# Design review of a nanobody against a bacterial ABM domain-containing protein

Target, an ABM domain-containing protein from bacteria: MASSLFRTRESPWTRRGPHRGCSTLSWNPHDRSGYSRGGLRHVGRYEGVTMLAMWVKVRVKPQLRQRFLEAIEVDALGSERDEPGCLRFNVLQDERDENVYYFYEVYEDQAALEAHRTMPHYAVWRAAADTLDGPAEATRCKTVFPAGRAYWAKP

Starting binder, a nanobody numbered sequentially along its chain: EVQLVESGGGLVQPGGSLRLSCAASGRISSINYMGWYRQAPGKGRELVAGISSDGRGFGYADSVKGRFTISRDNAKNTLYLQMNSLRPEDTAVYYCAFLNIDRSGGRTSQNTYWGQGTLVTVSS

In silico complex, binder last:
């Protein structure tokens, strides 16, 4: 019996209430004064600056390691090749415990992460859940350094 | 270059059944994965069910477990979806997806192909 054993440490995003968008910065999209050019408009300076990262820890069943690696390779290669919004997908093995792996995934934004979850390569990974010894542990992160989109852009 | 042809969609009353088929042809690698996806009007495409060529990997969306059954005939490279106990919320265009995985050239090459879709309408 296959079960949905993927557990994330991050709460389901769809179950949180809407953000209370109480920005105190004055933003007036209707300000169309006849003032000549040279006037600066206030623009939200924090939007679109940070990337969304997922840090995922998994433990594998040693006898199923090859099947695990084959499945995550499909997911990683497909994500970087076929998803413009998947900026990084790296798979790492813990040097102190060969049965522990980490996935370092970076997406342009939430929409990119949602798109990733609709992809056939992601479905291949999901179908390999029985290779895991316990649930996957995912932590949602935002990037801090390096700053700027140029570093994160794919070649 | 894999071509996919879906069939079996149509209009059915709630509680009814349909069987979808997806025939794959072309350069098919021994390692591959097939799946059914659906897209209702105004919504994103979602996974319904998938199955690997060796049968070891398979799964279903929670919304269809117990009602839908995925299967494949590897001799014909054909994927099936048996849909029972259909509900109005199952109304969507259903797409077949094929993920071809080729490791014969010393590097892993993988390509995803989509069918044109087949409409399933569940309505009184």
């Amino acid at each position: 019996m296959a079960s949905s054993l993927f557990r994330t440490r991050e709460s389901p995003w769809t179950r949180r209430g809407p953000h209370r968008g109480c920005s105190t910065l004055s933003w007036n999209p209707h300000d169309r004064s006849g003032y000549s050019r040279g006037g600066l408009r206030h623009v939200g300076r924090y939007e679109g600056v940070t990337m969304l990262a997922m840090w995922v820890k998994v433990r594998v069943k040693p006898q199923l390691r090859q099947r695990f690696l084959e499945a995550i390779e499909v997911d990683a290669l497909g994500s970087e090749r076929d998803e413009p919004g998947c900026l990084r997908f790296n798979v790492l093995q813990d040097e102190r415990d060969e049965n522990v792996y980490y996935f370092y995934e970076v997406y342009e934004d939430q929409a990119a992460l949602e798109a990733h979850r609709t992809m056939p390569h992601y479905a291949v990974w999901r179908a390999a859940a029985d290779t895991l010894d316990g649930p996957a542990e995912a932590t949602r992160c935002k990037t801090v350094f390096p700053a700027g989109r140029a570093y994160w852009a794919k070649p | 270059e894999v071509q996919l042809v879906e069939s079996g969609g149509g209009l059915v009353q709630p509680g009814g059944s349909l069987r979808l088929s997806c025939a794959a042809s072309g350069r098919i690698s021994s390692i591959n994965y097939m799946g059914w996806y659906r897209q209702a009007p105004g919504k994103g495409r979602e996974l319904v069910a998938g199955i690997s060529s060796d049968g070891r990997g398979f799964g279903y969306a929670d919304s269809v477990k117990g009602r839908f059954t995925i299967s494949r005939d590897n001799a014909k490279n054909t994927l099936y979806l048996q849909m029972n106990s259909l509900r109005p919320e199952d109304t969507a265009v259903y797409y077949c997806a094929f993920l071809n995985i080729d490791r014969s050239g010393g590097r892993t090459s993988q390509n995803t192909y989509w069918g044109q879709g087949t409409l399933v309408t569940v309505s009184s």

All structures here were predicted, and the binding outcomes were computed from them rather than measured.

Design 1. The edits L99P and R103Y, both in CDR3, greatly weakened the predicted interaction relative to the starting binder, which remained the current lead. Binder L99 had rested against target H121, and binder R103 had formed a salt bridge with target E73. The variant could not be placed reliably on the target. Tyrosine lacks the charge for that bridge and proline constrains the backbone, so either edit could have been responsible.

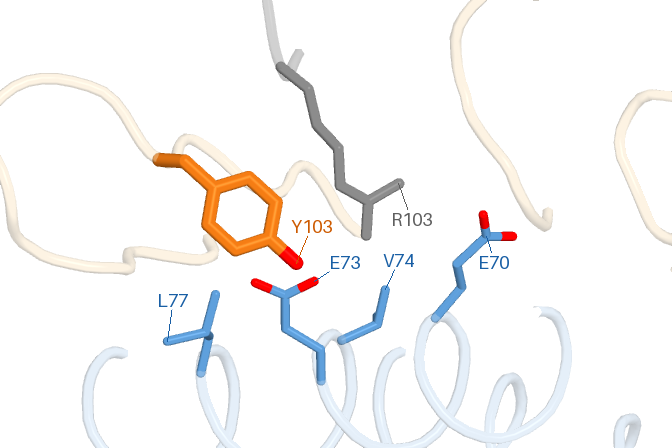
R103Y near target E70, E73, V74 and L77, overlaid on the earlier pose, with the old side chain gray, the new one orange and target residues blue. Throughout, dashed lines are the polar contacts of just the one model drawn; the discussion ignores those that don't recur across predictions.

Design 2. Y33E, in CDR1, likely made the nanobody a much looser binder than the current lead. Binder Y33 had lain across A123, V124 and A127, a nonpolar face of a target helix, and with glutamate there no dependable complex emerged. Burying a carboxylate against such a face would cost it its hydration without offering a partner in return, a plausible penalty on top of losing the aromatic ring.

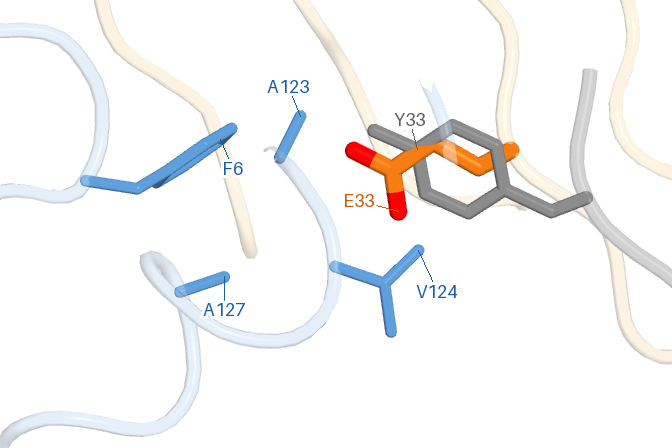
Y33E with target F6, A123, V124 and A127.

Design 3. R103Y and T108Y, both in CDR3, handed the current lead a large advantage in predicted binding. Both original residues had engaged target E73, R103 through its salt bridge and T108 through a hydrogen bond, and T108 had also touched target L77. The variant's binding mode was uncertain. The edits replaced both partners of E73 with bulky, neutral rings, which may have disrupted a polar anchor, although their separate effects were unknown.

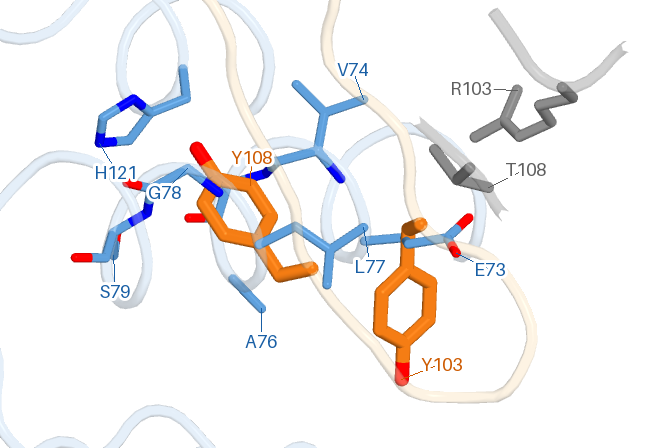
T108Y and R103Y overlaid on the earlier pose, near target residues including E73, V74, L77 and H121.

Design 4. Introducing Y33V and R56W sharply lowered the predicted affinity. Binder R56, in CDR2, had sat against target R67, an apparently unfavorable meeting of positive charges, and tryptophan removed that pairing at the price of added bulk. Valine kept binder position 33 nonpolar but offered far less surface than tyrosine for covering target A123, V124 and A127. With no trustworthy pose, it was unclear whether R56W did harm or had its benefit masked.

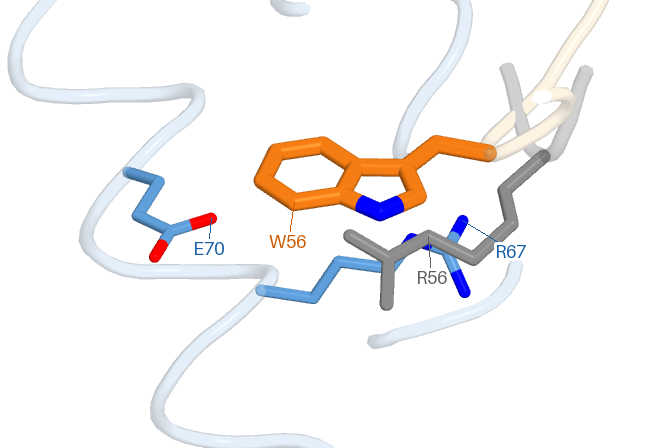
R56W beside target R67 and E70, overlaid on the earlier pose.

Design 5. The variant carrying G57Y and T112A lost much of the current lead's predicted binding strength. Binder G57, in CDR2, had only grazed target A127, while binder T112, in CDR3, had leaned on target P120. No clear docking arrangement was found. A large ring in place of glycine could have crowded the edge of the interface, and alanine could have reduced the contact with P120, but neither explanation was tested alone.

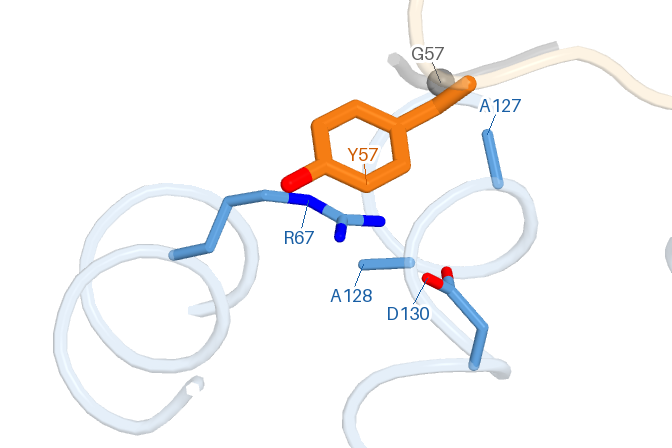
G57Y overlaid on the earlier pose, with target R67, A127, A128 and D130.

Design 6. G57K and T112R were predicted to loosen binding greatly relative to the current lead. Long, positively charged side chains replaced the small binder residues next to target A127 and P120, and the complex could not be modelled with confidence. Neither of those target residues offers a complementary charge. K57 also added positive charge near binder R56 and target R67, which may have aggravated the repulsion there.

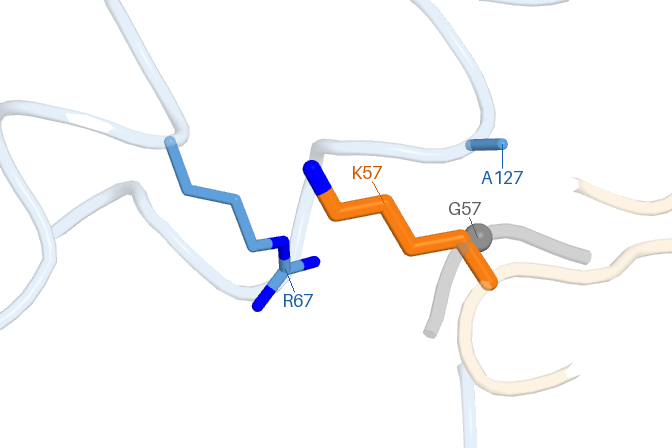
G57K near target R67 and A127, overlaid on the earlier pose.

Design 7. With Q110E in CDR3, the predicted comparison went heavily in favor of the current lead. Binder Q110 had lain against target V74 and hydrogen-bonded to its backbone, while its own backbone bonded to target R81. The variant had no reliable pose. Glutamate has nearly the shape of glutamine but cannot donate a side-chain hydrogen bond, and it probably placed an unsatisfied charge against a nonpolar side chain and a backbone carbonyl. The nearby positive charge of R81 was apparently no compensation.

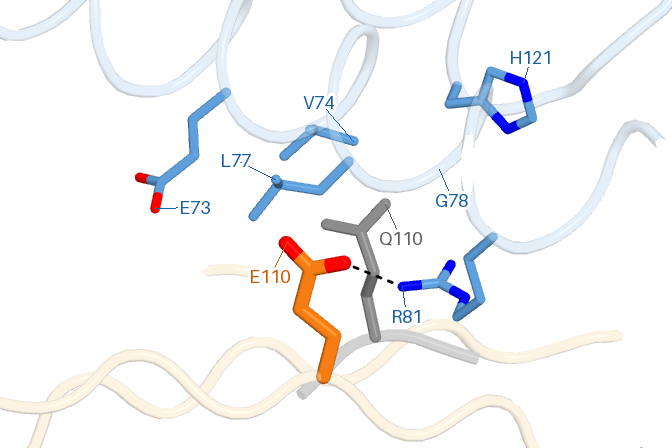
Q110E among target E73, V74, L77, G78, R81 and H121.

Design 8. Introducing R56Q together with Q110E cut the predicted affinity far below that of the current lead. Glutamine at binder position 56 removed the like-charge pairing with target R67, while E110 again replaced the amide that had bonded to the backbone of target V74. The placement of the binder stayed uncertain. Q110E had been enough for a large loss alone, so this showed only that R56Q could not rescue it.

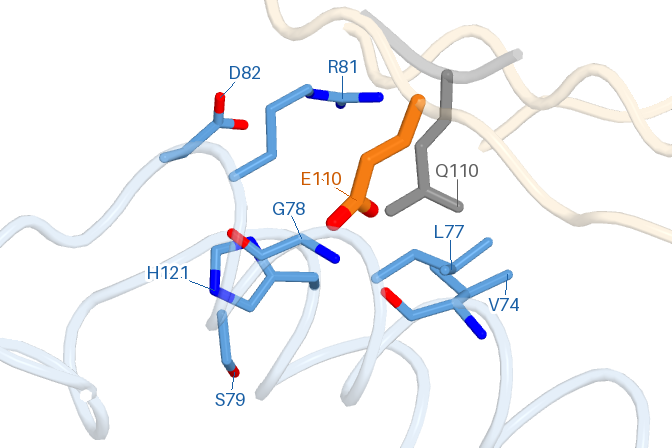
Q110E overlaid on the earlier pose, near target residues including V74, L77, R81 and D82.

Design 9. The interaction made by the Y33L variant was predicted to be far weaker than the current lead's. The tyrosine's contacts with target A123, V124 and A127 gave way to an unresolved binding mode. Because leucine is hydrophobic and this edit stood alone, nonpolar character was evidently insufficient at binder position 33. Taken with the glutamate and valine variants, this suggested a need for the tyrosine's flat ring, its reach or its hydroxyl.

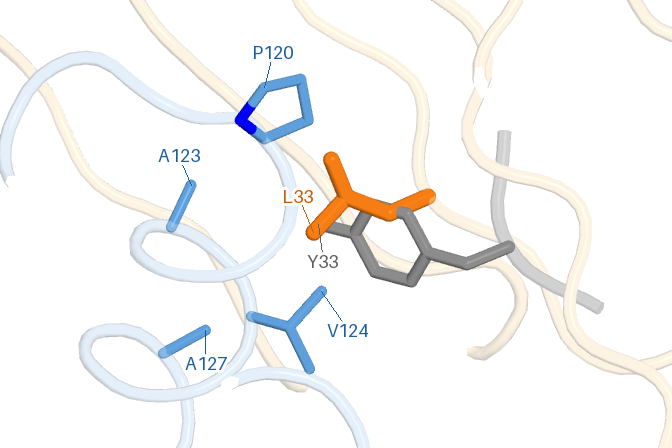
Y33L with target P120, A123, V124 and A127.

Design 10. I31D, in CDR1, likely made the nanobody a tighter binder, and this design became the current lead. Neither isoleucine nor aspartate at binder position 31 kept up any contact with the target, so the contacts did not explain the gain. An indirect effect on the loop's shape or the binder's overall charge was possible.

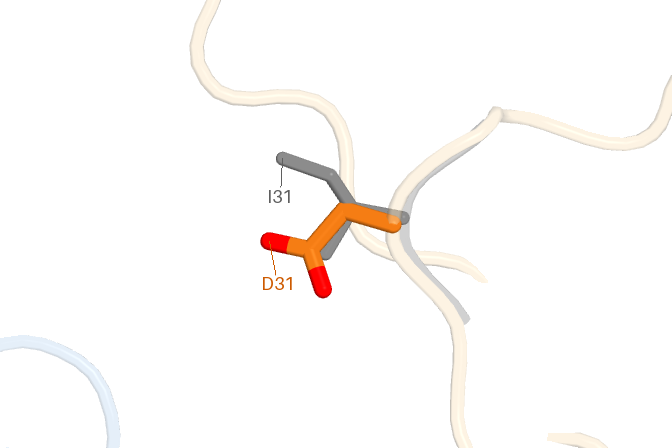
I31D, with no target residue close enough to be drawn.

Design 11. L99I left the advantage in predicted binding with the current lead and was set aside. In that lead, binder L99 touched target P120 and H121, and isoleucine kept both while also reaching target V74. The wider contact did not account for the loss. Isoleucine branches closer to the backbone than leucine does, and may have fitted less comfortably in this setting.

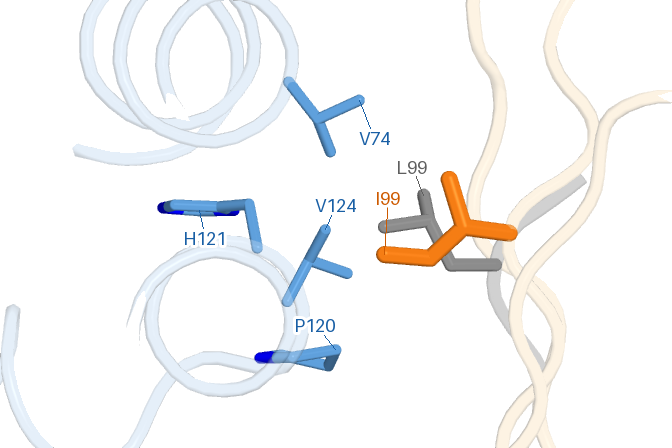
L99I among target V74, P120, H121 and V124.

Design 12. Introducing I28T and Q110V kept the predicted affinity about level, and the current lead was retained. Binder position 28, in CDR1, had no lasting target contact before or after. V110 gave up the hydrogen bond to the backbone of target V74, but lay against V74 and L77 and preserved the backbone bond to R81. Binder T112 also gained a hydrogen bond to target D82. These gains may have offset the lost bond, suggesting that the trouble with E110 had been its charge more than the missing amide.

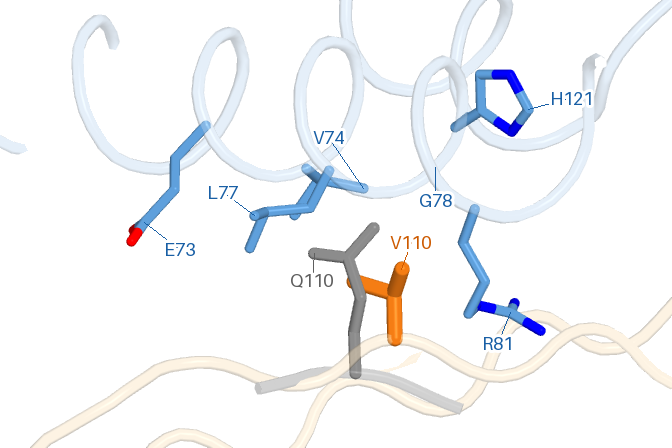
Q110V among target E73, V74, L77, G78, R81 and H121.

Design 13. The variant combining G57P and L99I gained greatly in predicted binding strength and became the current lead, with I31D carried along. P57 made no persistent target contact, giving up the glycine's faint touch on A127, and I99 again met target V74, P120 and H121. The binder shifted on the target, with its CDR2 residue F58 settling onto A123, V124 and A127 while Y33 left A123. Since design 11 differed only in lacking the proline, G57P made the difference in this background. It may have stiffened CDR2 in a shape that presented F58 to the nonpolar helix face. Whether I99 helped once the proline was present remained unknown.

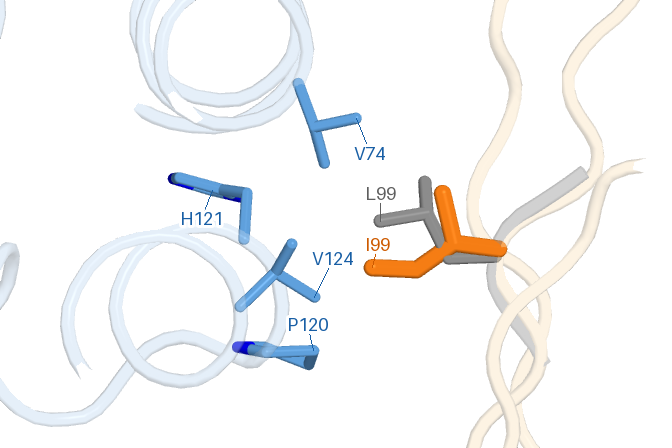
L99I with target V74, P120, H121 and V124, the old binder overlaid on the new pose.

Design 14. R103S and T112I likely left the nanobody a far looser binder than the current lead. Binder R103 had been lying along target E70, hydrogen-bonding to its backbone and forming the salt bridge with E73, while binder T112 bonded to target D82. The variant yielded no credible pose. Serine lacks the arginine's reach and charge, and isoleucine lacks the threonine's hydroxyl, so the edits probably stripped polar links from both ends of this acidic stretch. Their shares of the loss could not be separated.

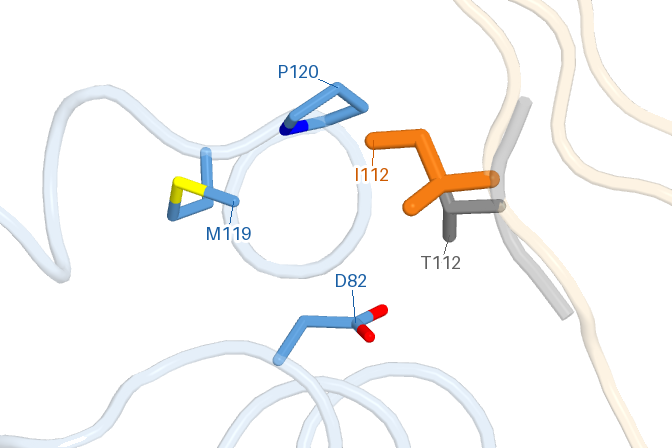
T112I near target D82, M119 and P120.

Design 15. I101V and N111E, both in CDR3, took the advantage in predicted binding, and the variant became the current lead. Binder position 101 only brushed target V74, whether as isoleucine or valine. At binder position 111, a hydrogen bond to target R81 became a salt bridge. That charge pairing was the likelier source of the gain, though the edits were not tested apart. The contrast with Q110E suggested that an acid suited the position facing the side chain of R81, but not the adjacent one lying against V74.

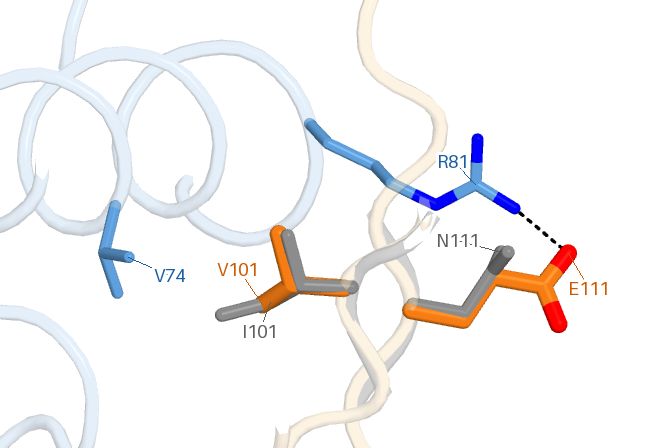
N111E and I101V with target V74 and R81.

Design 16. Introducing F58Y and T108I steeply lowered the predicted affinity relative to the current lead. Y58 still covered target A123, V124 and A127, and binder framework residue L47 gained contact with A123. I108 stayed against target E73 and L77 but lost the threonine's hydrogen bond to E73. The cost could have come from leaving that carboxylate beside a nonpolar side chain, from bringing a hydroxyl to the nonpolar helix face, or from both.

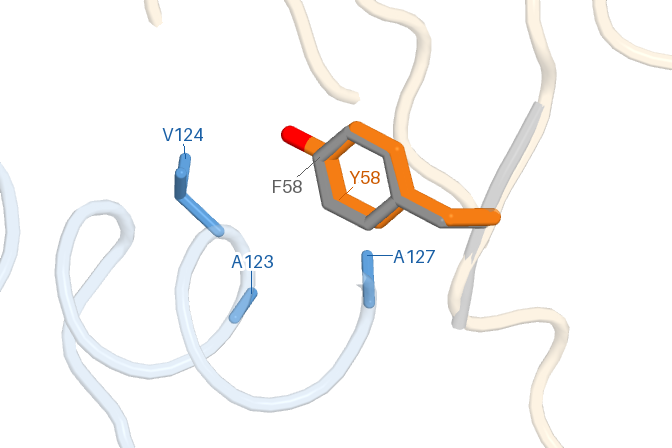
F58Y with target A123, V124 and A127, the old binder overlaid on the new pose.

Design 17. The interaction made by the variant with Y33L and F58Q fell far short of the current lead's in predicted strength. Binder Y33 had touched target V124, and binder F58 had spanned A123, V124 and A127. With both rings gone, no convincing complex was predicted. Polar, flexible glutamine seemed a poor match for that surface, but Y33L had already been damaging alone in the starting binder, so F58Q could not be assigned the loss.

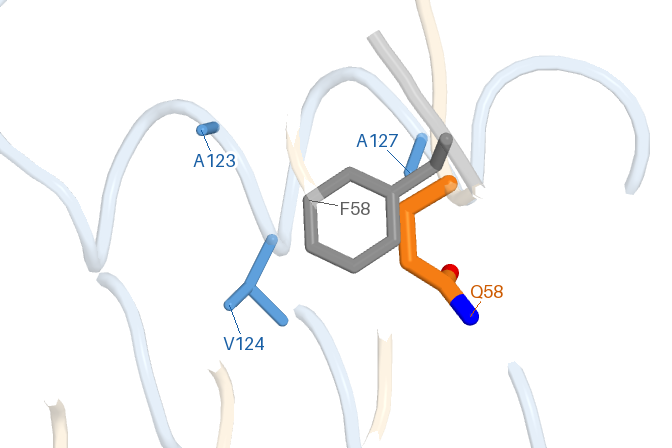
F58Q beside target A123, V124 and A127.

The best design overall was design 15, which carried I31D, G57P, L99I, I101V and N111E. It had a confidently modelled interface and was predicted to bind far better than the starting nanobody.

Final binder: EVQLVESGGGLVQPGGSLRLSCAASGRISSDNYMGWYRQAPGKGRELVAGISSDGRPFGYADSVKGRFTISRDNAKNTLYLQMNSLRPEDTAVYYCAFINVDRSGGRTSQETYWGQGTLVTVSS

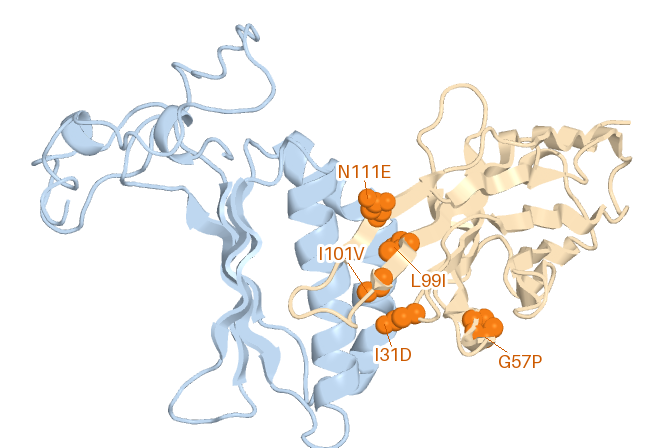
The whole final complex, with the target pale blue, the binder pale orange and side chains that differ from the start as orange spheres.

The predictions favored a binder that treated the target's two helical stretches differently. Along P120 to A127, they favored nonpolar cover: binder F58 over A123, V124 and A127, Y33 against V124, and Y37, A97 and W114 around P120, with an aliphatic residue at position 99 reaching P120 and H121. The best design also had proline at binder position 57 and aspartate at 31, both of which appeared to help without steady contact with the target.

Along target E70 to D82, the predictions favored matched polar partners from CDR3: positively charged R103 and the hydroxyl of T108 for E73, negatively charged E111 for R81, and the hydroxyl of T112 for D82. Binder position 110 suited a neutral side chain against target V74 and L77, with glutamine and valine both accommodated.

The clearest things to avoid, according to the predictions, were an acid at binder position 110 and replacement of Y33, even by leucine. Every design that changed binder F58, R103, T108 or T112, or put tyrosine or lysine at 57, also fared far worse, although always with a second edit present. The like-charge pairing of binder R56 with target R67 persisted, and the value of removing it was never tested alone.